# Fitting a helical minibinder to ClpS

How can a small protein grip a surface where greasy side chains lie among charges of both signs? That is the problem posed by a largely helical site on ClpS, the ATP-dependent Clp protease adapter protein of Syntrophus aciditrophicus.

Target sequence: MQNETDVIKNFDQELNIEWEDKVMEPRMYRVILHNDHYTTMDFVVQILMTIFHKPAAQATRIMLDVHRKGQGVCGVYTYDIASTKIAQVHFMARQNEYPLRCSMDEV

Starting minibinder, 90 residues: SRAARERRAARGAEELIEKLEGLAPLMSEEQRRFFREAIPSLRERMGEEAFNEFLSILAGEADDVDDRGLIDAARVLLEALQREVDEAEQ

This is the structural model for those sequences.
Amino acid sequence: MQNETDVIKNFDQELNIEWEDKVMEPRMYRVILHNDHYTTMDFVVQILMTIFHKPAAQATRIMLDVHRKGQGVCGVYTYDIASTKIAQVHFMARQNEYPLRCSMDEV
Amino acid sequence: SRAARERRAARGAEELIEKLEGLAPLMSEEQRRFFREAIPSLRERMGEEAFNEFLSILAGEADDVDDRGLIDAARVLLEALQREVDEAEQ
Repeated sequence: MQNETDVIKNFDQELNIEWEDKVMEPRMYRVILHNDHYTTMDFVVQILMTIFHKPAAQATRIMLDVHRKGQGVCGVYTYDIASTKIAQVHFMARQNEYPLRCSMDEV
Repeated sequence: SRAARERRAARGAEELIEKLEGLAPLMSEEQRRFFREAIPSLRERMGEEAFNEFLSILAGEADDVDDRGLIDAARVLLEALQREVDEAEQ
């Protein structure tokens, strides 16, 4: 059973790495919507109000950024939350046959 | 100042409404009816200051959007505001 001790040490090292990450301030990510030629303004505002909980005025301004500047920032979140919101956007968009793309980048 | 901000918002909202009126030939009858009904309704329900503030956001972007895009963006904004006001009154 020589390797039993080594396995426990490796498991603890992996857990320690994960615990160190939990102690540090989490990395934050901007979630970004990208313009395309098929997704409607109505749908973008709907996404921003429902998934990102933006009030109407802010949702409309972000939608105009997407339309005008090619992209708009939906919010800043931790990695897991940003990933969930991106998945929600893509699921809802594809259900409505829109190619809307949502991504994140590190702040 | 607050007074200066309110005057800018009122001017912006008025300019946007005048521009939309000038775009009437590009609108369907349904679109014209929508703006004719939604604008005074929202102004009354939200109050002049809040209504002007929200419209001025779009007014600031009007020159960077083509005429049909502006009609669509204005409709989308007003419909979203209607939804918010309806929910707040429940």

All structures and binding outcomes here are computed, and none has been checked by experiment. Every mutation is in the binder, and each variant is built on and compared with the current lead, initially the starting design.

## Variant 1

Problem: Glu61 touches target Leu64 and pairs with Arg68, while Val76 rests against target Met41, Asp42 and Val45. Does binding rise with methionine in place of Glu61 and isoleucine in place of Val76?

Solution: No, predicted binding falls sharply, and the binder cannot be placed reliably. Losing the acid may matter, but neither mutation is isolated.

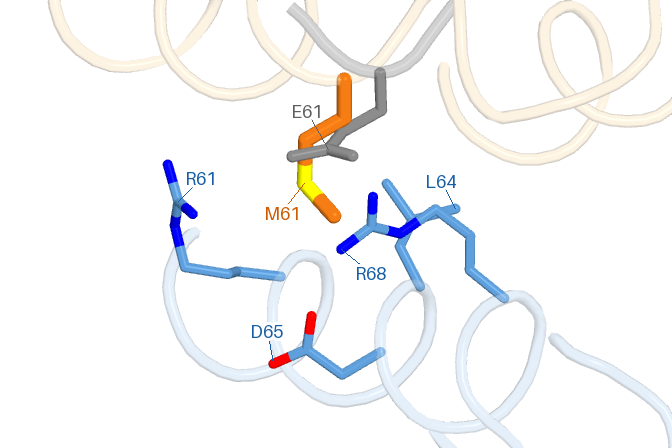
Methionine in place of Glu61, with the old side chain gray, the new one orange, and target Arg61, Leu64, Asp65 and Arg68 blue. Each close-up shows one of several predicted models, with close polar atoms joined by dashes; the discussion ignores those that don't recur across predictions.

## Variant 2

Problem: Glu61 and Arg75 form salt bridges with target Arg68 and Asp42, respectively. Is aspartate in place of Glu61, with lysine in place of Arg75, an improvement?

Solution: No, it is a large predicted step backward, with no dependable docking. Both charges survive, so side-chain reach or shape probably matters.

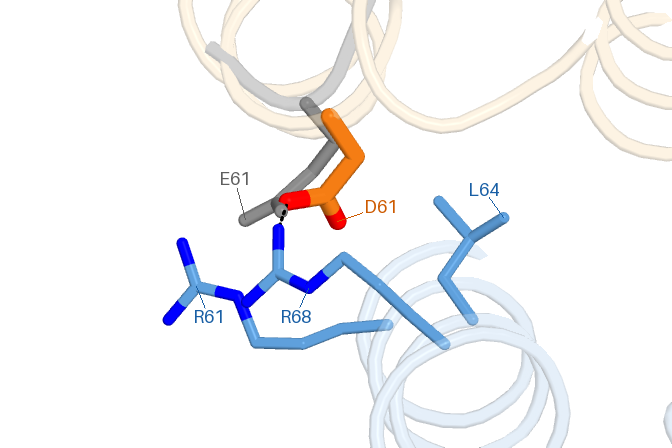
Aspartate in place of Glu61, with target Arg61, Leu64 and Arg68.

## Variant 3

Problem: Ile57 leans on target Arg61, while Glu84 touches target Met49 and hydrogen-bonds to the Ala56 backbone. Suppose the binder has glutamate in place of Ile57 and glutamine in place of Glu84. What happens?

Solution: Binding is expected to weaken greatly. The modelled complex is too uncertain to explain why.

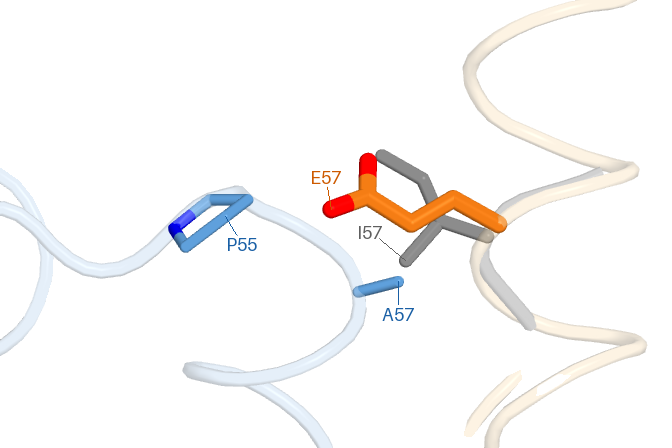
Glutamate in place of Ile57, with target Pro55 and Ala57 and the old binder overlaid on the new pose.

## Variant 4

Problem: Glu84, in helix 4, sits against target Met49 and Ala56. Is binding worse with tyrosine in place of Glu84?

Solution: Yes, it is predicted to be far worse. No clear binding arrangement emerges; perhaps the ring is too bulky here.

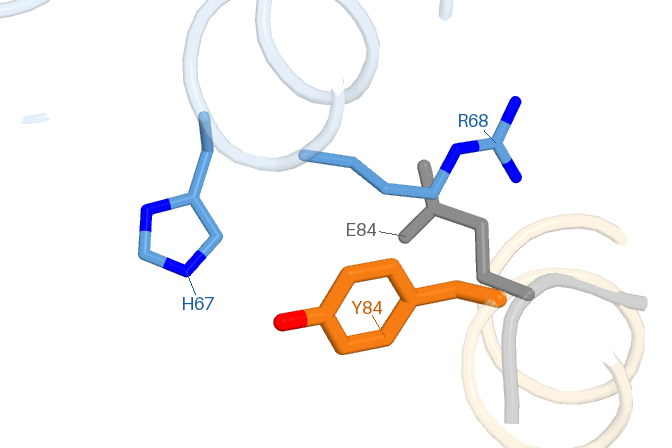
Tyrosine in place of Glu84, with target His67 and Arg68 and the old binder overlaid on the new pose.

## Variant 5

Problem: Glu79 lies near the like-charged target Asp42, and Glu84 bonds to the target backbone. Does binding rise with histidine in place of Glu79 and isoleucine in place of Glu84?

Solution: No, computed binding drops steeply. Any relief of repulsion apparently fails to compensate, and the uncertain structure implicates neither mutation in particular.

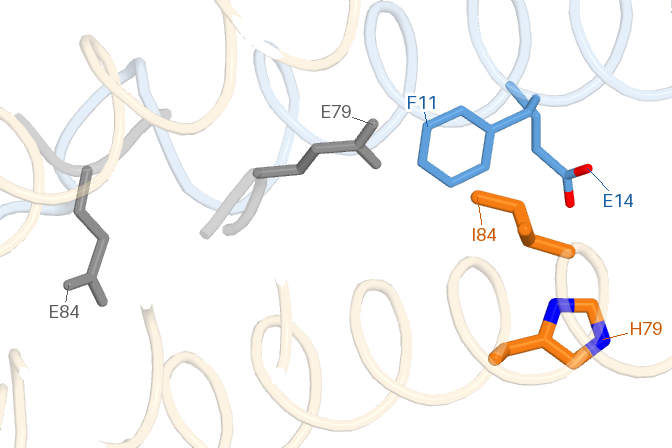
Isoleucine in place of Glu84 and histidine in place of Glu79, with target Phe11 and Glu14 and the old binder overlaid on the new pose.

## Variant 6

Problem: Glu14 in helix 1 and Gln82 in helix 4 make no lasting target contact. Is arginine in place of Glu14, with leucine in place of Gln82, an improvement?

Solution: No, it is a predicted step backward. Neither newcomer engages the target, but binder Ile57 leaves target Arg61 and binder Val65 meets target Arg68, suggesting an indirect shift.

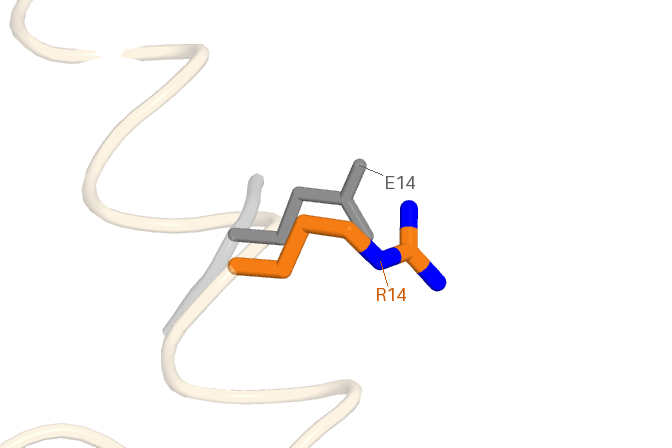
Arginine in place of Glu14, with no target residue nearby.

## Variant 7

Problem: Phe51, in helix 3, has no consistent target partner. What would leucine in place of Phe51 do?

Solution: Binding is expected to weaken severely, and the docking becomes uncertain. Contacts offer no explanation, though the ring may support the binder's own fold.

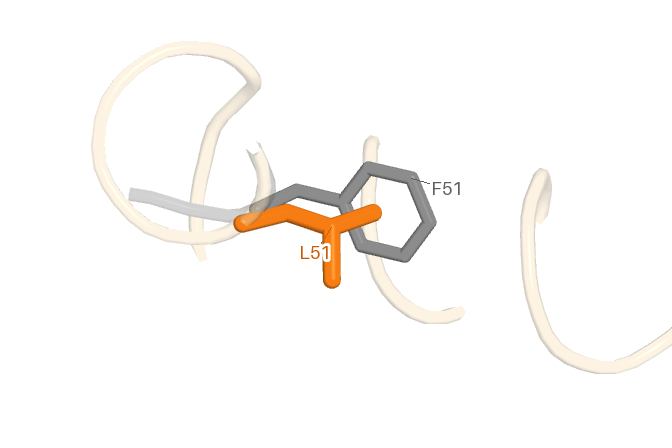
Leucine in place of Phe51, with no target residue nearby.

## Variant 8

Problem: Asp64, in helix 3, forms a salt bridge with target Arg68. Is binding worse with lysine in place of Asp64?

Solution: Yes, modelled binding is far worse, with no settled placement. Turning attraction into repulsion may be more than this lead can absorb.

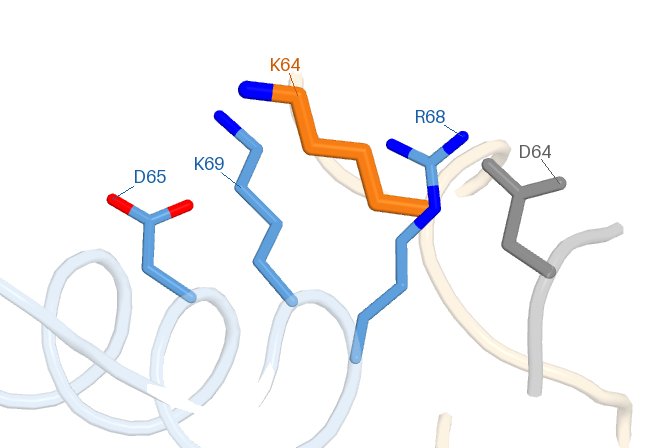
Lysine in place of Asp64, with target Asp65, Arg68 and Lys69.

## Variant 9

Problem: Gly69, in helix 4, only grazes target Met41. Does binding rise with threonine in place of Gly69?

Solution: Yes, predicted binding rises greatly, making this the current lead. Thr69 nestles against target Met41, while binder Ile57 and Leu77 gain contact with target Ala57 and Ala56, respectively. A side chain probably fills space that glycine leaves empty, and may also steady the helix.

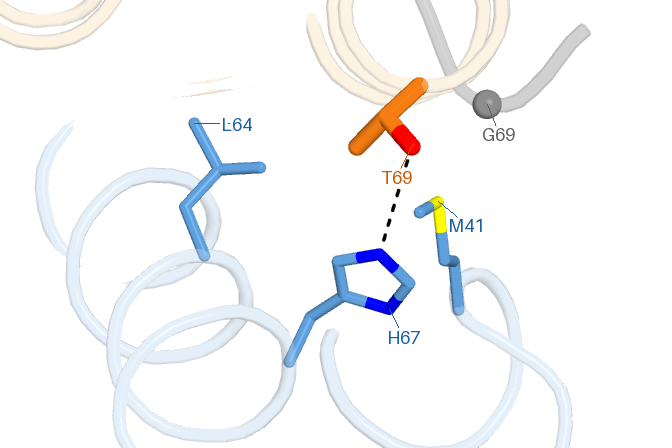
Threonine in place of Gly69, with target Met41, Leu64 and His67.

## Variant 10

Problem: Arg75, in helix 4, pairs with target Asp42. Is tyrosine in place of Arg75 an improvement?

Solution: No, it is a large predicted setback. Tyrosine finds no steady partner, and binder Ile57 loses target Ala57, although binder Val76 regains target Met41. Leaving the target's acid without a positive partner is the likely cost.

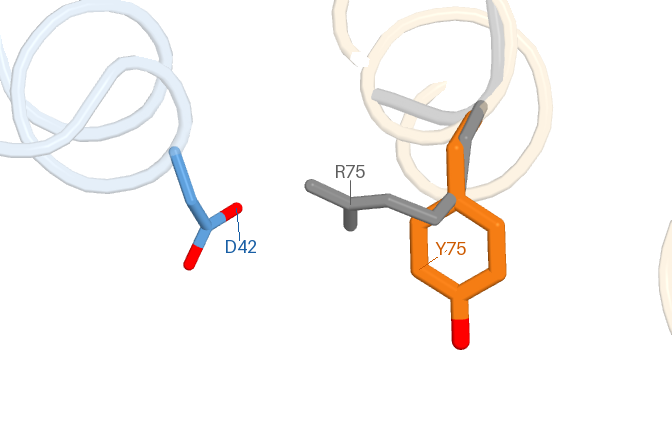
Tyrosine in place of Arg75, with target Asp42.

## Variant 11

Problem: Phe54 touches target Ala57, and Val76 touches target Asp42 and Val45. Suppose the binder has glutamine in place of Phe54 and isoleucine in place of Val76. What happens?

Solution: Binding is predicted to improve, and both mutations carry forward. Gln54 keeps the contact with target Ala57 and hydrogen-bonds to its backbone, while the larger Ile76 also reaches target Met41. Either could supply the gain, which casts suspicion on the methionine in variant 1.

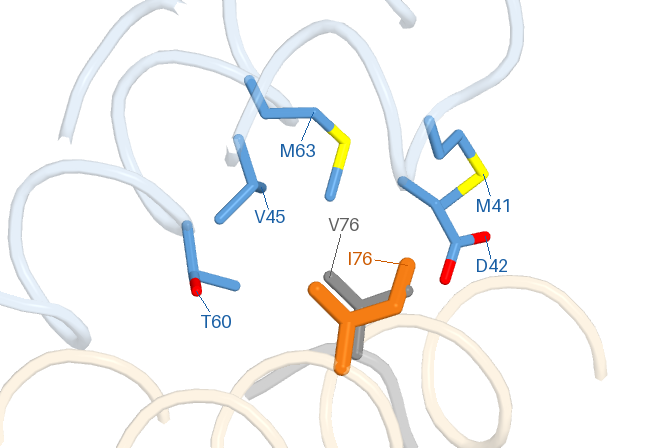
Isoleucine in place of Val76, with target Met41, Asp42, Val45, Thr60 and Met63.

## Variant 12

Problem: Ala13, in helix 1, lies outside the interface. Is binding worse with arginine in place of Ala13?

Solution: No, predicted binding is about the same, so the current lead stands. Arginine finds no target partner, and renewed contact between binder Glu84 and target Ala56 seems unimportant.

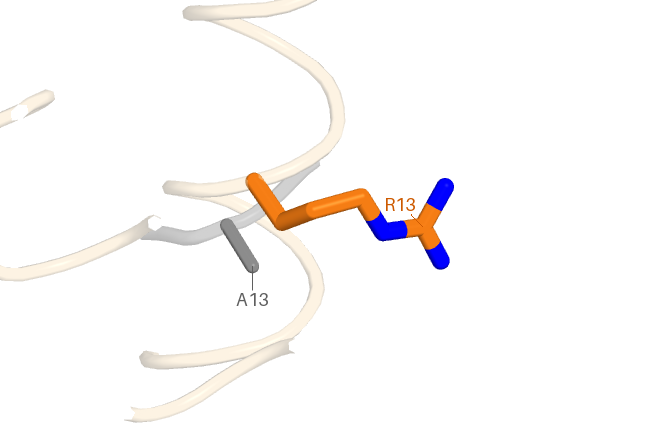
Arginine in place of Ala13, with no target residue nearby.

## Variant 13

Problem: Gly22 in helix 1 and Glu37 in helix 2 lack lasting target contacts. Does binding rise with alanine in place of Gly22 and glutamine in place of Glu37?

Solution: No, computed binding stays flat, probably because both positions remain off the interface.

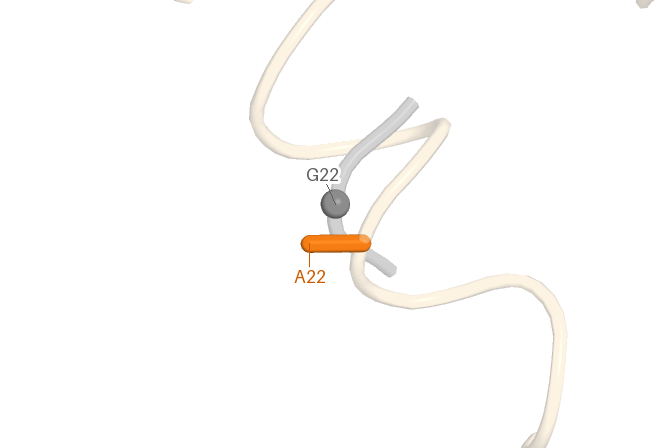
Alanine in place of Gly22, with no target residue nearby.

## Variant 14

Problem: Asp64 pairs with target Arg68, while Glu84 touches target Met49 and bonds to the Ala56 backbone. Is lysine in place of Asp64, with valine in place of Glu84, an improvement?

Solution: Yes, a slight predicted improvement, and both mutations join the current lead. Lys64 lies against target Arg68, with a backbone hydrogen bond replacing the salt bridge, and Val84 merely brushes target Met49. Neither earns separate credit. Unlike in variant 8, lysine is tolerated, perhaps because of Val84 or the mutations adopted since.

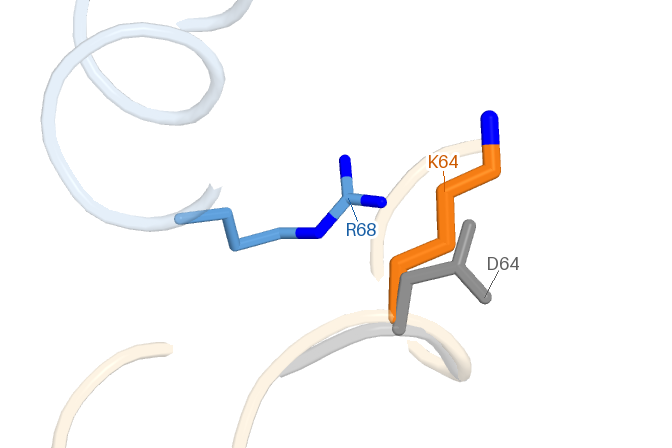
Lysine in place of Asp64, with target Arg68.

## Variant 15

Problem: Ser56 has no steady target partner, while Ile57 touches target Ala57 and Arg61. What would aspartate in place of Ser56 and glutamate in place of Ile57 do?

Solution: Little change is predicted, and neither is kept. Glu57 retains both contacts and adds a salt bridge to target Arg61. Possibly offsetting this, target Arg68 loses binder Val65 and lies near the positive charge of binder Lys64.

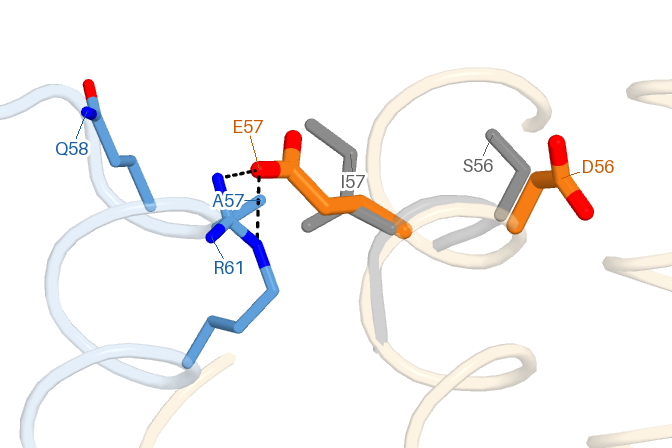
Glutamate in place of Ile57 and aspartate in place of Ser56, with target Ala57, Gln58 and Arg61.

## Variant 16

Problem: Glu61 now touches target Arg61 and Leu64, close to Asp65, and Arg75 pairs with target Asp42. Is binding worse with tyrosine in place of Glu61 and lysine in place of Arg75?

Solution: Yes, modelled binding is worse. Tyr61 adds contact with target Arg68 and a hydrogen bond to target Asp65, but Lys75 loses the salt bridge. That loss may outweigh the added contacts, though the mutations are not separated.

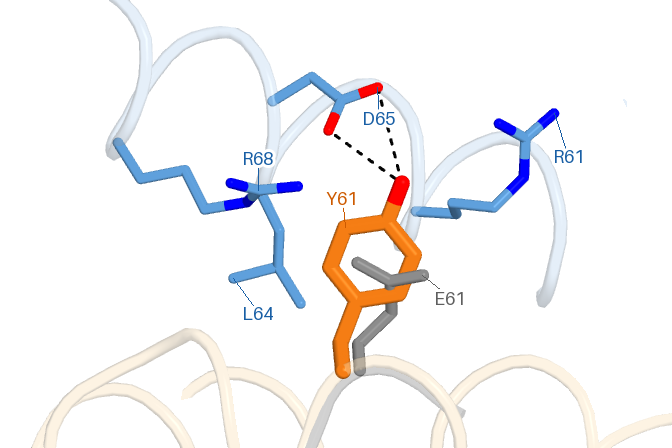
Tyrosine in place of Glu61, with target Arg61, Leu64, Asp65 and Arg68.

## Variant 17

Problem: Neither Gln31, in helix 2, nor Gln82 holds a target contact. Does binding rise with glutamate in place of Gln31 and leucine in place of Gln82?

Solution: No, predicted binding stays level, and neither engages the target. This hints that Arg14 is the liability in variant 6, although the leads differ.

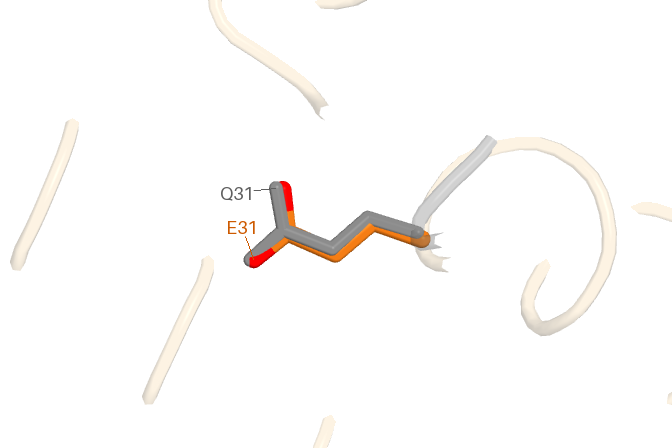
Glutamate in place of Gln31, with no target residue nearby.

## Variant 18

Problem: Arg8 lies off the interface, while Leu77 rests on target Ala56 and Ala57. Is serine in place of Arg8, with glutamine in place of Leu77, an improvement?

Solution: No, it is predicted to be on par. Gln77 keeps both contacts and adds target Thr60, while binder Gln54 and Val65 lose some packing. Fit may matter more than greasiness at position 77.

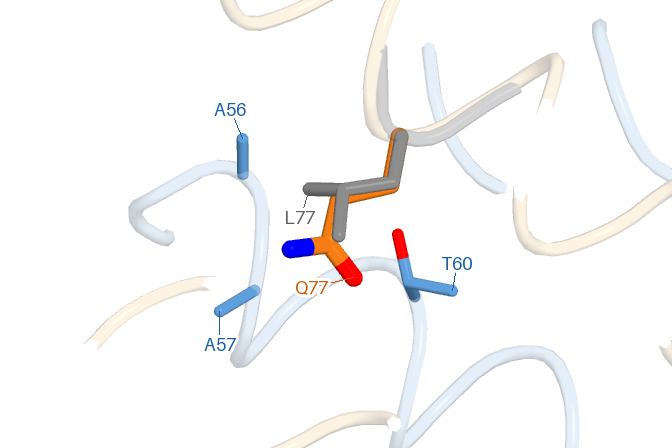
Glutamine in place of Leu77, with target Ala56, Ala57 and Thr60.

## Variant 19

Problem: Glu6 has no lasting target contact, and Asp72 touches target Met41. Suppose the binder has arginine in place of both Glu6 and Asp72. What happens?

Solution: Expected binding hardly changes, and the current lead stands. Arg72 still touches target Met41. Binder Arg75 loses target Asp42, but binder Arg83 takes over the salt bridge, which probably compensates.

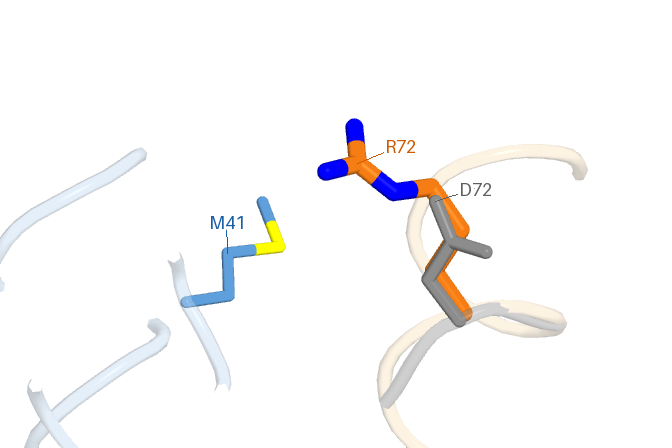
Arginine in place of Asp72, with target Met41.

## What this target wants

The best design is variant 14, predicted to bind far better than the start. It carries Gln54, Lys64, Thr69, Ile76 and Val84.

Final sequence: SRAARERRAARGAEELIEKLEGLAPLMSEEQRRFFREAIPSLRERMGEEAFNEQLSILAGEADKVDDRTLIDAARILLEALQRVVDEAEQ

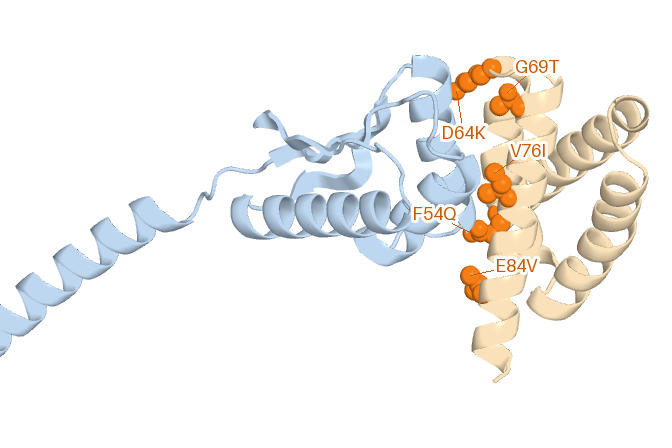
The final complex, with the target pale blue, the binder pale orange, and side chains that differ from the start as orange spheres.

The predictions favor an interface carried by binder helices 3 and 4. On helix 4, they favor an arginine within reach of target Asp42, normally at position 75, and a branched hydrophobic residue at 76 against target Met41 and Val45. Leucine or glutamine at 77 can cover target Ala56 and Ala57. Threonine at 69 gives the clearest predicted gain, although its contact with target Met41 is not a steady feature of the final model.

On helix 3, the favored design has glutamine at 54 bonding to the target backbone, isoleucine at 57 against target Arg61, and glutamate at 61 across target Arg61 and Leu64. Position 64 meets target Arg68, and the charge it tolerates appears to depend on the rest of the binder.

The predictions argue against tyrosine at 75 or 84 and leucine in place of Phe51. From paired mutations only, they also caution against lysine at 75 and against replacing Glu61. The changes tried in helices 1 and 2 bring no predicted gain.